# Reading a minibinder's interface with CsoR

Our starting design was a 66-residue minibinder of three helices, set against a mostly helical surface of CsoR, a copper-sensing transcriptional repressor from Ferrimicrobium.

The target sequence: MQSIDEPERQAVTDVVDADGSHPDLTQEEADLDRRLSRIEGQVRGIRRMVAEGRDCKELTTQFAAVAKALDRAAINYLTAHLIYCIENPEVARMEGTSIEEVRRLLGRLL

The starting binder: MTLKEKAALKAYNTALESFKEAGEIPNPEKVGIFAEKIAKMAEKLGAKDPVEYGEKHAREFMKILQ

This is the structural model for those sequences.
Amino acid sequence: MQSIDEPERQAVTDVVDADGSHPDLTQEEADLDRRLSRIEGQVRGIRRMVAEGRDCKELTTQFAAVAKALDRAAINYLTAHLIYCIENPEVARMEGTSIEEVRRLLGRLL
Amino acid sequence: MTLKEKAALKAYNTALESFKEAGEIPNPEKVGIFAEKIAKMAEKLGAKDPVEYGEKHAREFMKILQ
């Protein structure tokens, strides 16, 4: 039951945007990119802390934060991707995506 | 609890039970992230029964543990 802001066709079928991608995956890919951009900044911050000689406790806290942010980014994206493939088996078949491989990877992250 | 929160809780408990049945010990915080995302997708996709949606998708995903 996906509601895309296209004419009435979106109300009855799962349709693809004008660029040919999955509407929900387009947003999820953008969200992943934003999360990864923040993580890049956090990693640069850790490098700066090392150069400044910050103590082990401060560094450990930042490592934990980055690891958690990366887990969240991956889990959000893979969960959305898997759901989309489950809801749209025709699309998954067309893309040749190994849904079982994605499930296995996500299960290893949990 | 909001309906989204109820859906997330149902997905969370379903996933934990599936791990338990498989004899595996997951990270509860990460399972929580997974469950919250399912609930968000239920809302985004307009699921008529988000709680049932959460349970169904968590169960479907967790079949890989078998």

The binder's second helix supplied much of the contact, with K30, I33, F34, K37 and M41 lying along the target from D71 to I83. Its third helix reached target L82, E87 and R103, while binder F19 and N27 met the target's terminal residue, L110. Every structure and outcome you will meet here was computed, so treat each as a plausible prediction that has not been checked by experiment.

We'll compare each variant with the incumbent, the best design up to that point, from which it was made.

## 1. I38T

The predicted binding outlook for I38T was neutral. In the binder's second helix, isoleucine had only grazed target T79 and I83, and the smaller threonine still rested against I83. That suggested some tolerance for polarity here. The start remained the incumbent.

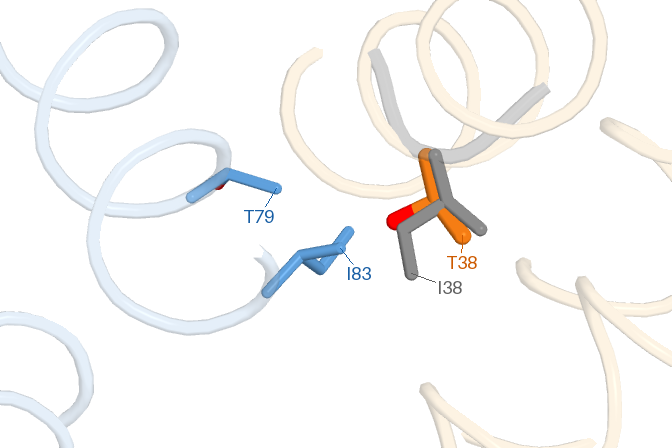
I38T beside target T79 and I83, with the old side chain gray, the new one orange and target residues blue. Each close-up shows one of several predicted models, with close polar atoms joined by dashes; the text counts only contacts that most of the models share.

## 2. K30N

The K30N variant's modelled grip was far looser than before. This second-helix lysine had lain against target D71, I75 and L110, forming a salt bridge with D71 and a hydrogen bond to the L109 backbone. With the shorter, uncharged asparagine, the binder could not be placed reliably. Perhaps this interface had too little support elsewhere to spare the lysine, and the substitution was dropped.

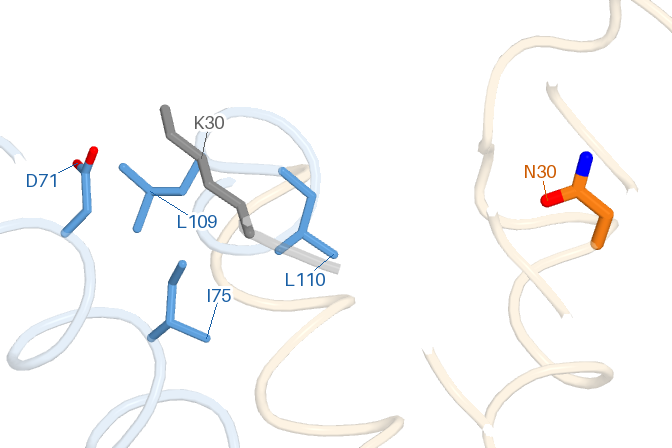
K30N laid onto the earlier design's pose, with target D71, I75, L109 and L110.

## 3. P26L

Predicted affinity after P26L turned out lower. The proline, in a binder loop, had only brushed target L110, and leucine found no lasting contact. But look next door: binder N27 lost its backbone hydrogen bond with L110. Proline restricts backbone motion, so it may have held the loop in shape for that bond. It was retained.

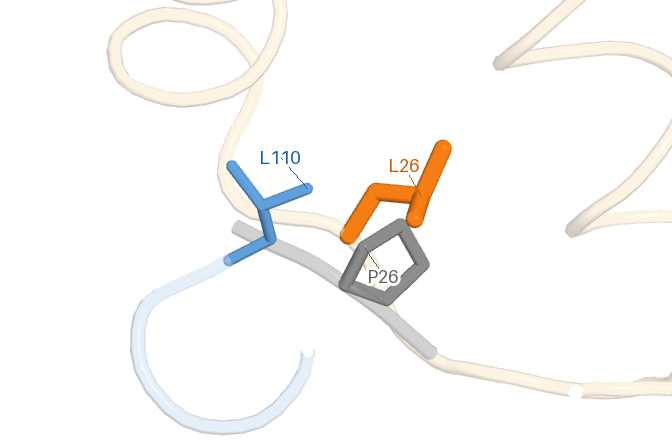
P26L near target L110.

## 4. K30N and L45H

Per the model, K30N together with L45H moved binding upward, and the pair entered the incumbent. Binder N30 gave up the salt bridge to target D71 but kept the contacts with I75, L109 and L110. Farther along the second helix, leucine had scarcely reached target I83 and E87, whereas histidine hydrogen-bonded to both D24 and E87.

Recall how K30N fared alone. The only difference here was L45H, so a polar side chain between two target acids plausibly supplied the missing support. Whether N30 itself added anything remained open.

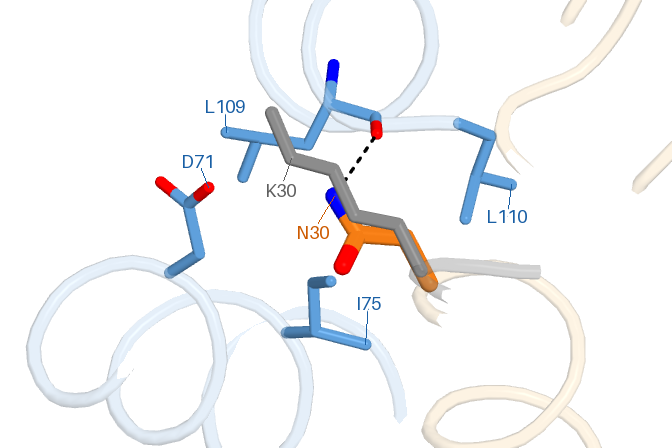
K30N with target D71, I75, L109 and L110.

## 5. N30E and K37R

For N30E with K37R, the computed outlook was strongly negative, and neither was kept. Binder N30 had contacted target I75, L109 and L110, while binder K37 had paired with target E28 and lain across N76 and T79. The variant had no dependable placement. Glutamate might have been repelled by target D71, or arginine might have fitted poorly, but we cannot separate the two.

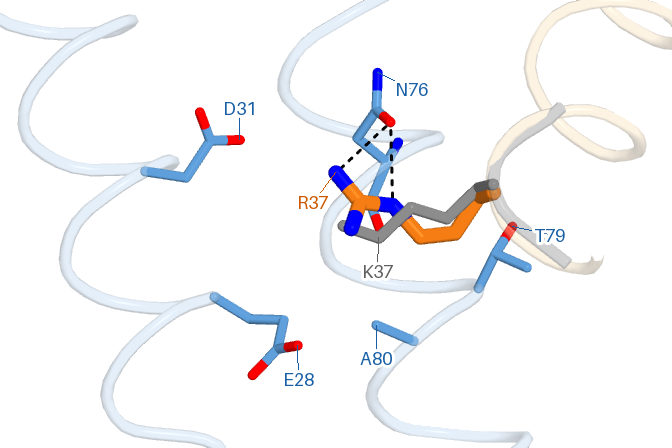
K37R with target E28, D31, N76, T79 and A80.

## 6. I64F

The I64F variant was predicted to grip more tightly, and it became the incumbent. At this third-helix position, both side chains leaned on target R103. Elsewhere, binder K44 lost a hydrogen bond to the backbone of target D24. These contacts did not explain the gain.

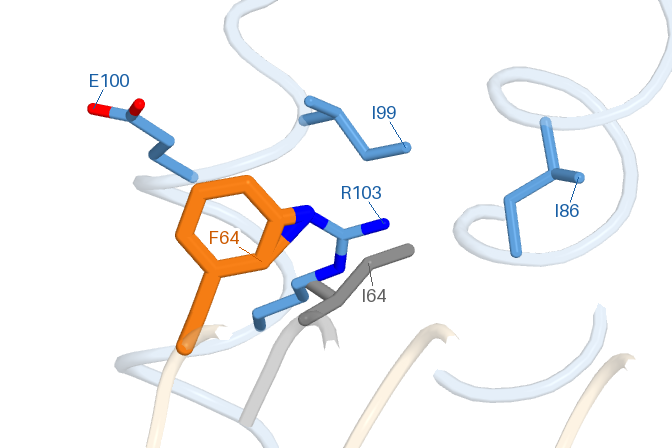
I64F among target I86, I99, E100 and R103.

## 7. F19E

Expected affinity following F19E was far lower, so the incumbent stood. From the binder's first helix, phenylalanine had rested against target L110, which glutamate hardly touched. Binder F34 also lost target L106, and binder H45 lost its bond to target D24, although the third helix gained some packing. The likely problem was putting a charge where a leucine side chain needed nonpolar cover.

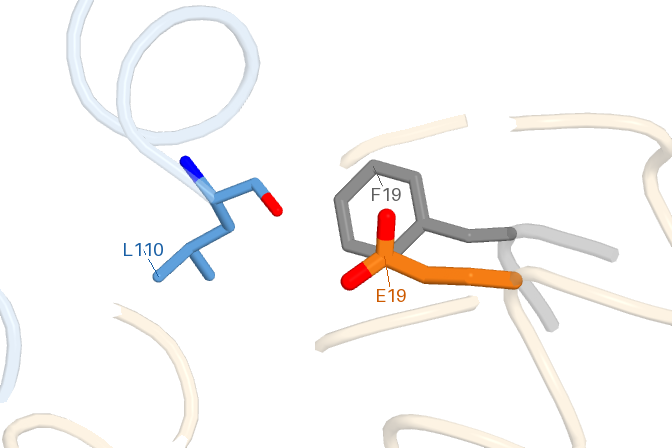
F19E beside target L110.

## 8. F61I

In the model, F61I moved binding upward, and it was carried forward. The third-helix phenylalanine had spread across target L82, R103, L106, G107 and L110, while isoleucine settled on L82 and I86. Binder E60 lost its bonds to target R103, but binder F64 gained target L82 and binder L65 gained target R103. So the residue itself touched less, yet its compact shape may have let its neighbours sit better.

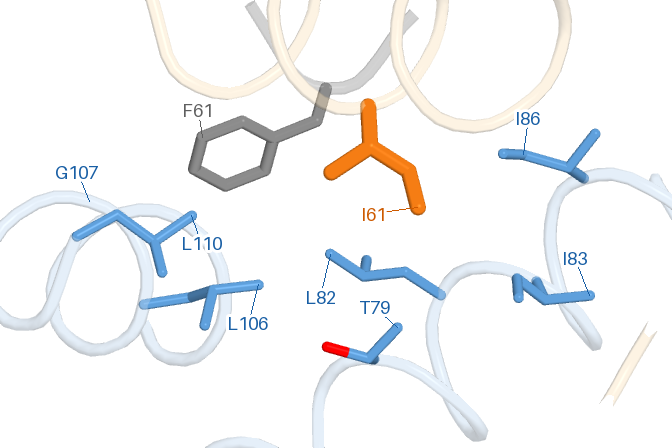
F61I with target T79, L82, I83, I86, L106, G107 and L110.

## 9. P26S and K37N

The predicted outlook for P26S with K37N was negative, and both were set aside. In the loop, serine skimmed target L110 as proline had. Binder N37 stayed against target N76 and T79 and added a hydrogen bond to the N76 backbone, but the salt bridge to target E28 was gone. The missing charge, a more flexible loop or both could have been responsible.

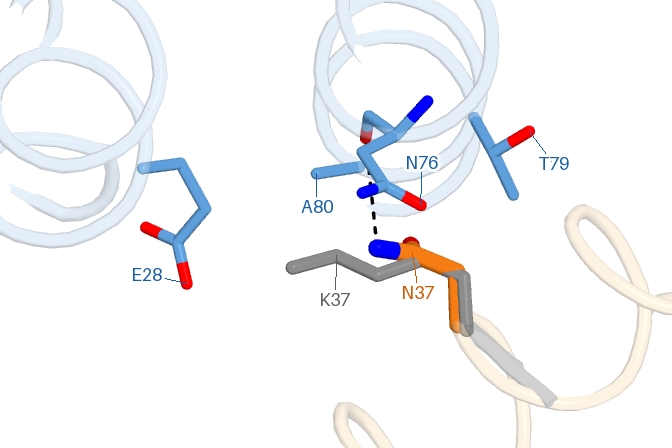
K37N with target E28, N76, T79 and A80.

## 10. F64S

The F64S variant's computed grip was about as tight as before, so F64 stayed. The ring had touched target L82, I99 and R103, and serine kept only R103. You might have expected a penalty, given the earlier gain from I64F. With binder I61 now in place, the ring appeared dispensable, though the contacts did not show why.

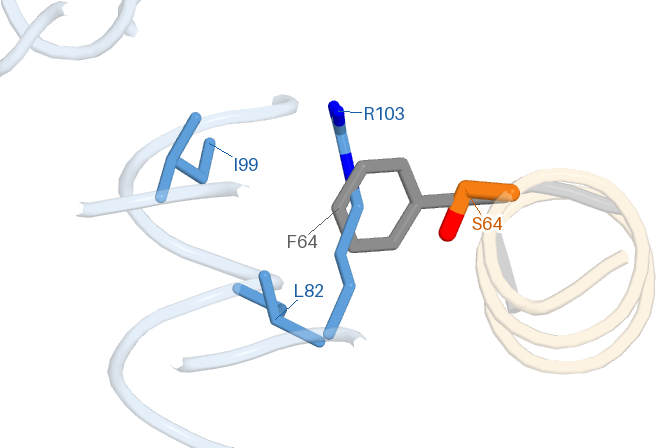
F64S near target L82, I99 and R103.

## 11. H45N

Predicted affinity following H45N was essentially unchanged. Histidine had hydrogen-bonded to target D24 and E87, while asparagine held only E87. A smaller polar side chain that still reached E87 apparently sufficed. The incumbent kept its histidine.

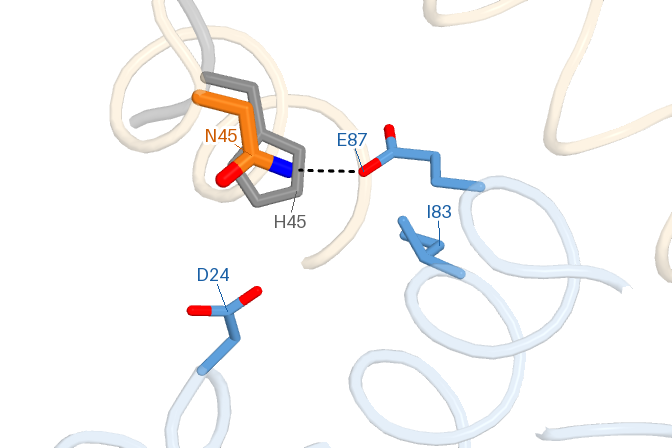
H45N with target D24, I83 and E87.

## 12. I61W

According to the model, I61W sent binding sharply downward, and it was discarded. Tryptophan kept target L82, left I86 and reached R103, L106, G107 and L110, much like the earlier phenylalanine. Meanwhile, binder F64 came away from target L82 and I99. Both aromatics had now ranked below isoleucine, suggesting that bulk here disturbed the seating of the third helix.

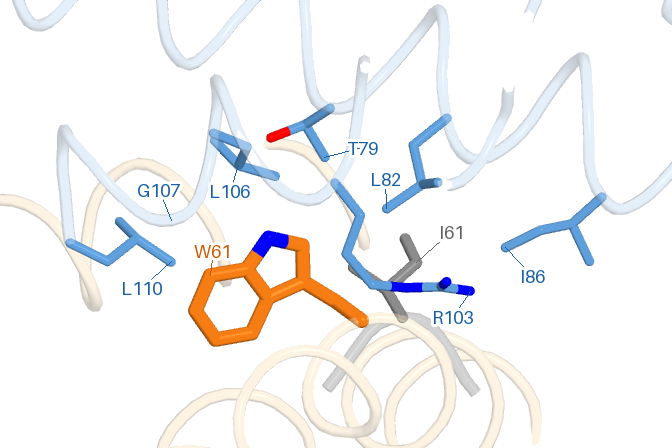
I61W with target T79, L82, I86, R103, L106, G107 and L110.

## 13. F34M

F34M had a neutral predicted outlook and was not adopted. From the second helix, methionine lay against target T79 and L110, just as phenylalanine had. A flexible nonpolar chain seemed able to cover this patch about as well as a ring.

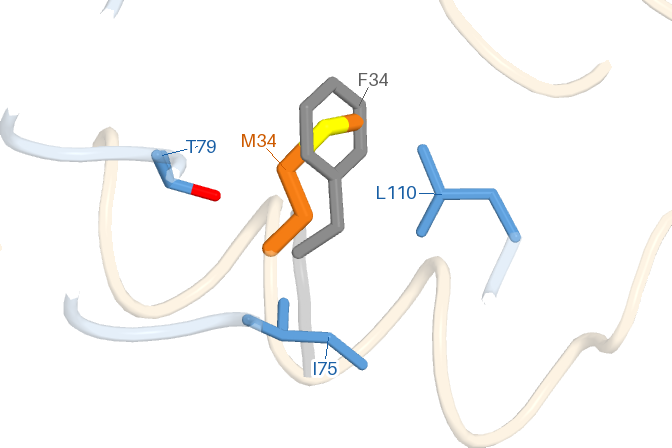
F34M beside target I75, T79 and L110.

## 14. K37Y

With K37Y, the modelled grip was much looser, and lysine stayed. Tyrosine preserved the contacts with target N76 and T79 and added A80, but could not replace the salt bridge to E28. Binder M41 also lost target A80, and binder K44 lost its bonds to target D24. This time position 37 changed alone, and the cost probably reflected lost charge, added bulk or both.

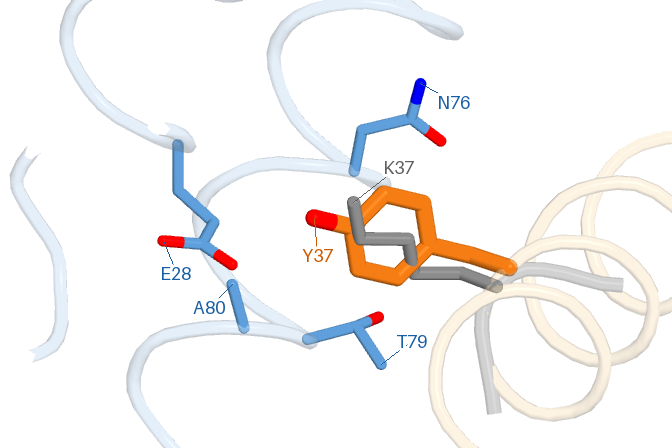
K37Y with target E28, N76, T79 and A80.

## 15. E60L and F64L

Computed affinity after E60L with F64L came out about the same, leaving the incumbent in place. Binder L60 rested on target I86 as glutamate had. Binder L64 gave up target L82 and I99 and only grazed R103. Both third-helix positions looked tolerant, although opposing effects could have cancelled.

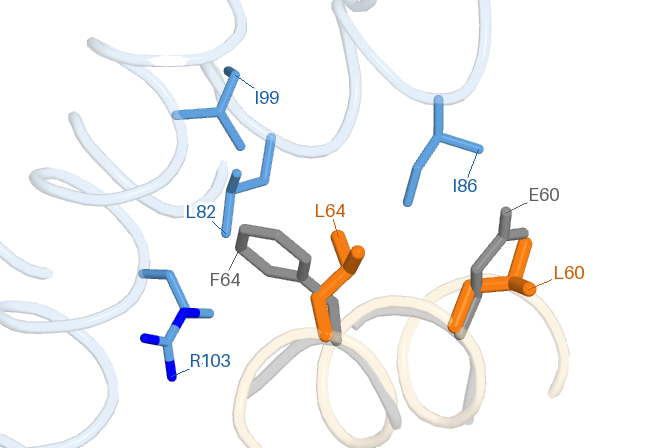
E60L and F64L with target L82, I86, I99 and R103.

## 16. H45Q and H57M

Per the model, H45Q with H57M moved binding neither up nor down, and the pair was not carried forward. Glutamine preserved the hydrogen bonds to target D24 and E87. In the third helix, methionine kept target I83 and I86 and exchanged a hydrogen bond to E87 for simple contact. Each replacement seemed to do much of its predecessor's job, though neither was tried alone.

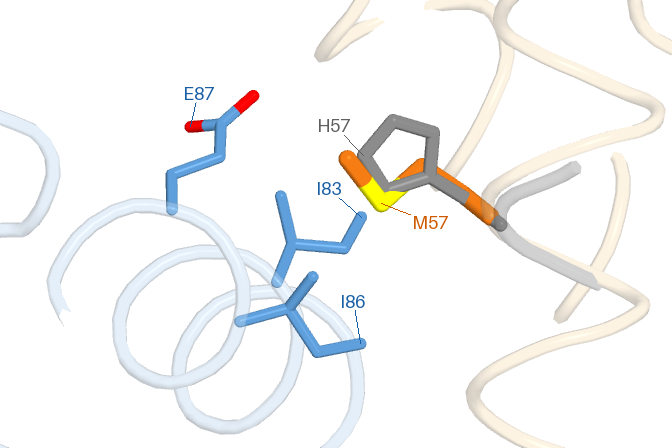
H57M beside target I83, I86 and E87.

## What this target wants from a binder

The best design overall was variant 8, carrying K30N, L45H, F61I and I64F. It ranked far above the start, with a confidently predicted interface.

Its sequence: MTLKEKAALKAYNTALESFKEAGEIPNPENVGIFAEKIAKMAEKHGAKDPVEYGEKHAREIMKFLQ

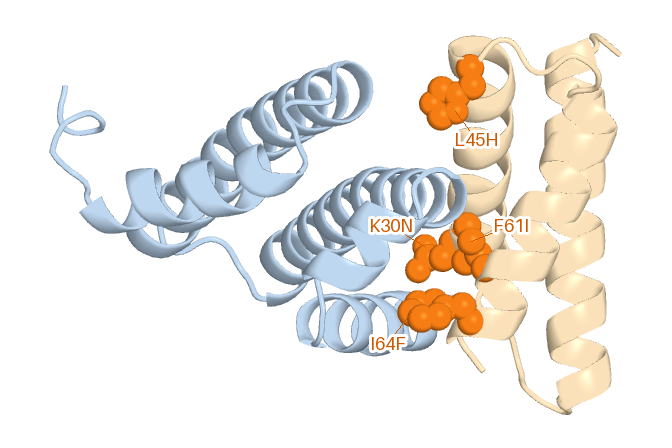
The whole final complex, with the target pale blue, the binder pale orange and the side chains that differ from the start as orange spheres.

So what should you take away? Around target L110, the predictions favored nonpolar cover from binder F19 and from phenylalanine or methionine at 34, with P26 beside the backbone hydrogen bond made by N27. Along the binder's second helix, they favored lysine at 37 facing target E28, and a hydrogen-bond donor at 45 facing target E87, whether histidine, asparagine or glutamine. Against target L82 and I86, they favored a compact isoleucine at binder position 61. Binder positions 38, 57, 60 and, once I61 was present, 64 appeared more forgiving.

The predictions argued against an acid at binder position 19, leucine at 26, tyrosine at 37 and large aromatics at 61. Asparagine at 30 was acceptable only alongside a polar residue at 45. At both 37 and 61, the favored side chain was the one whose charge or size seemed to suit its neighbours, even when a bulkier one packed against more of the target.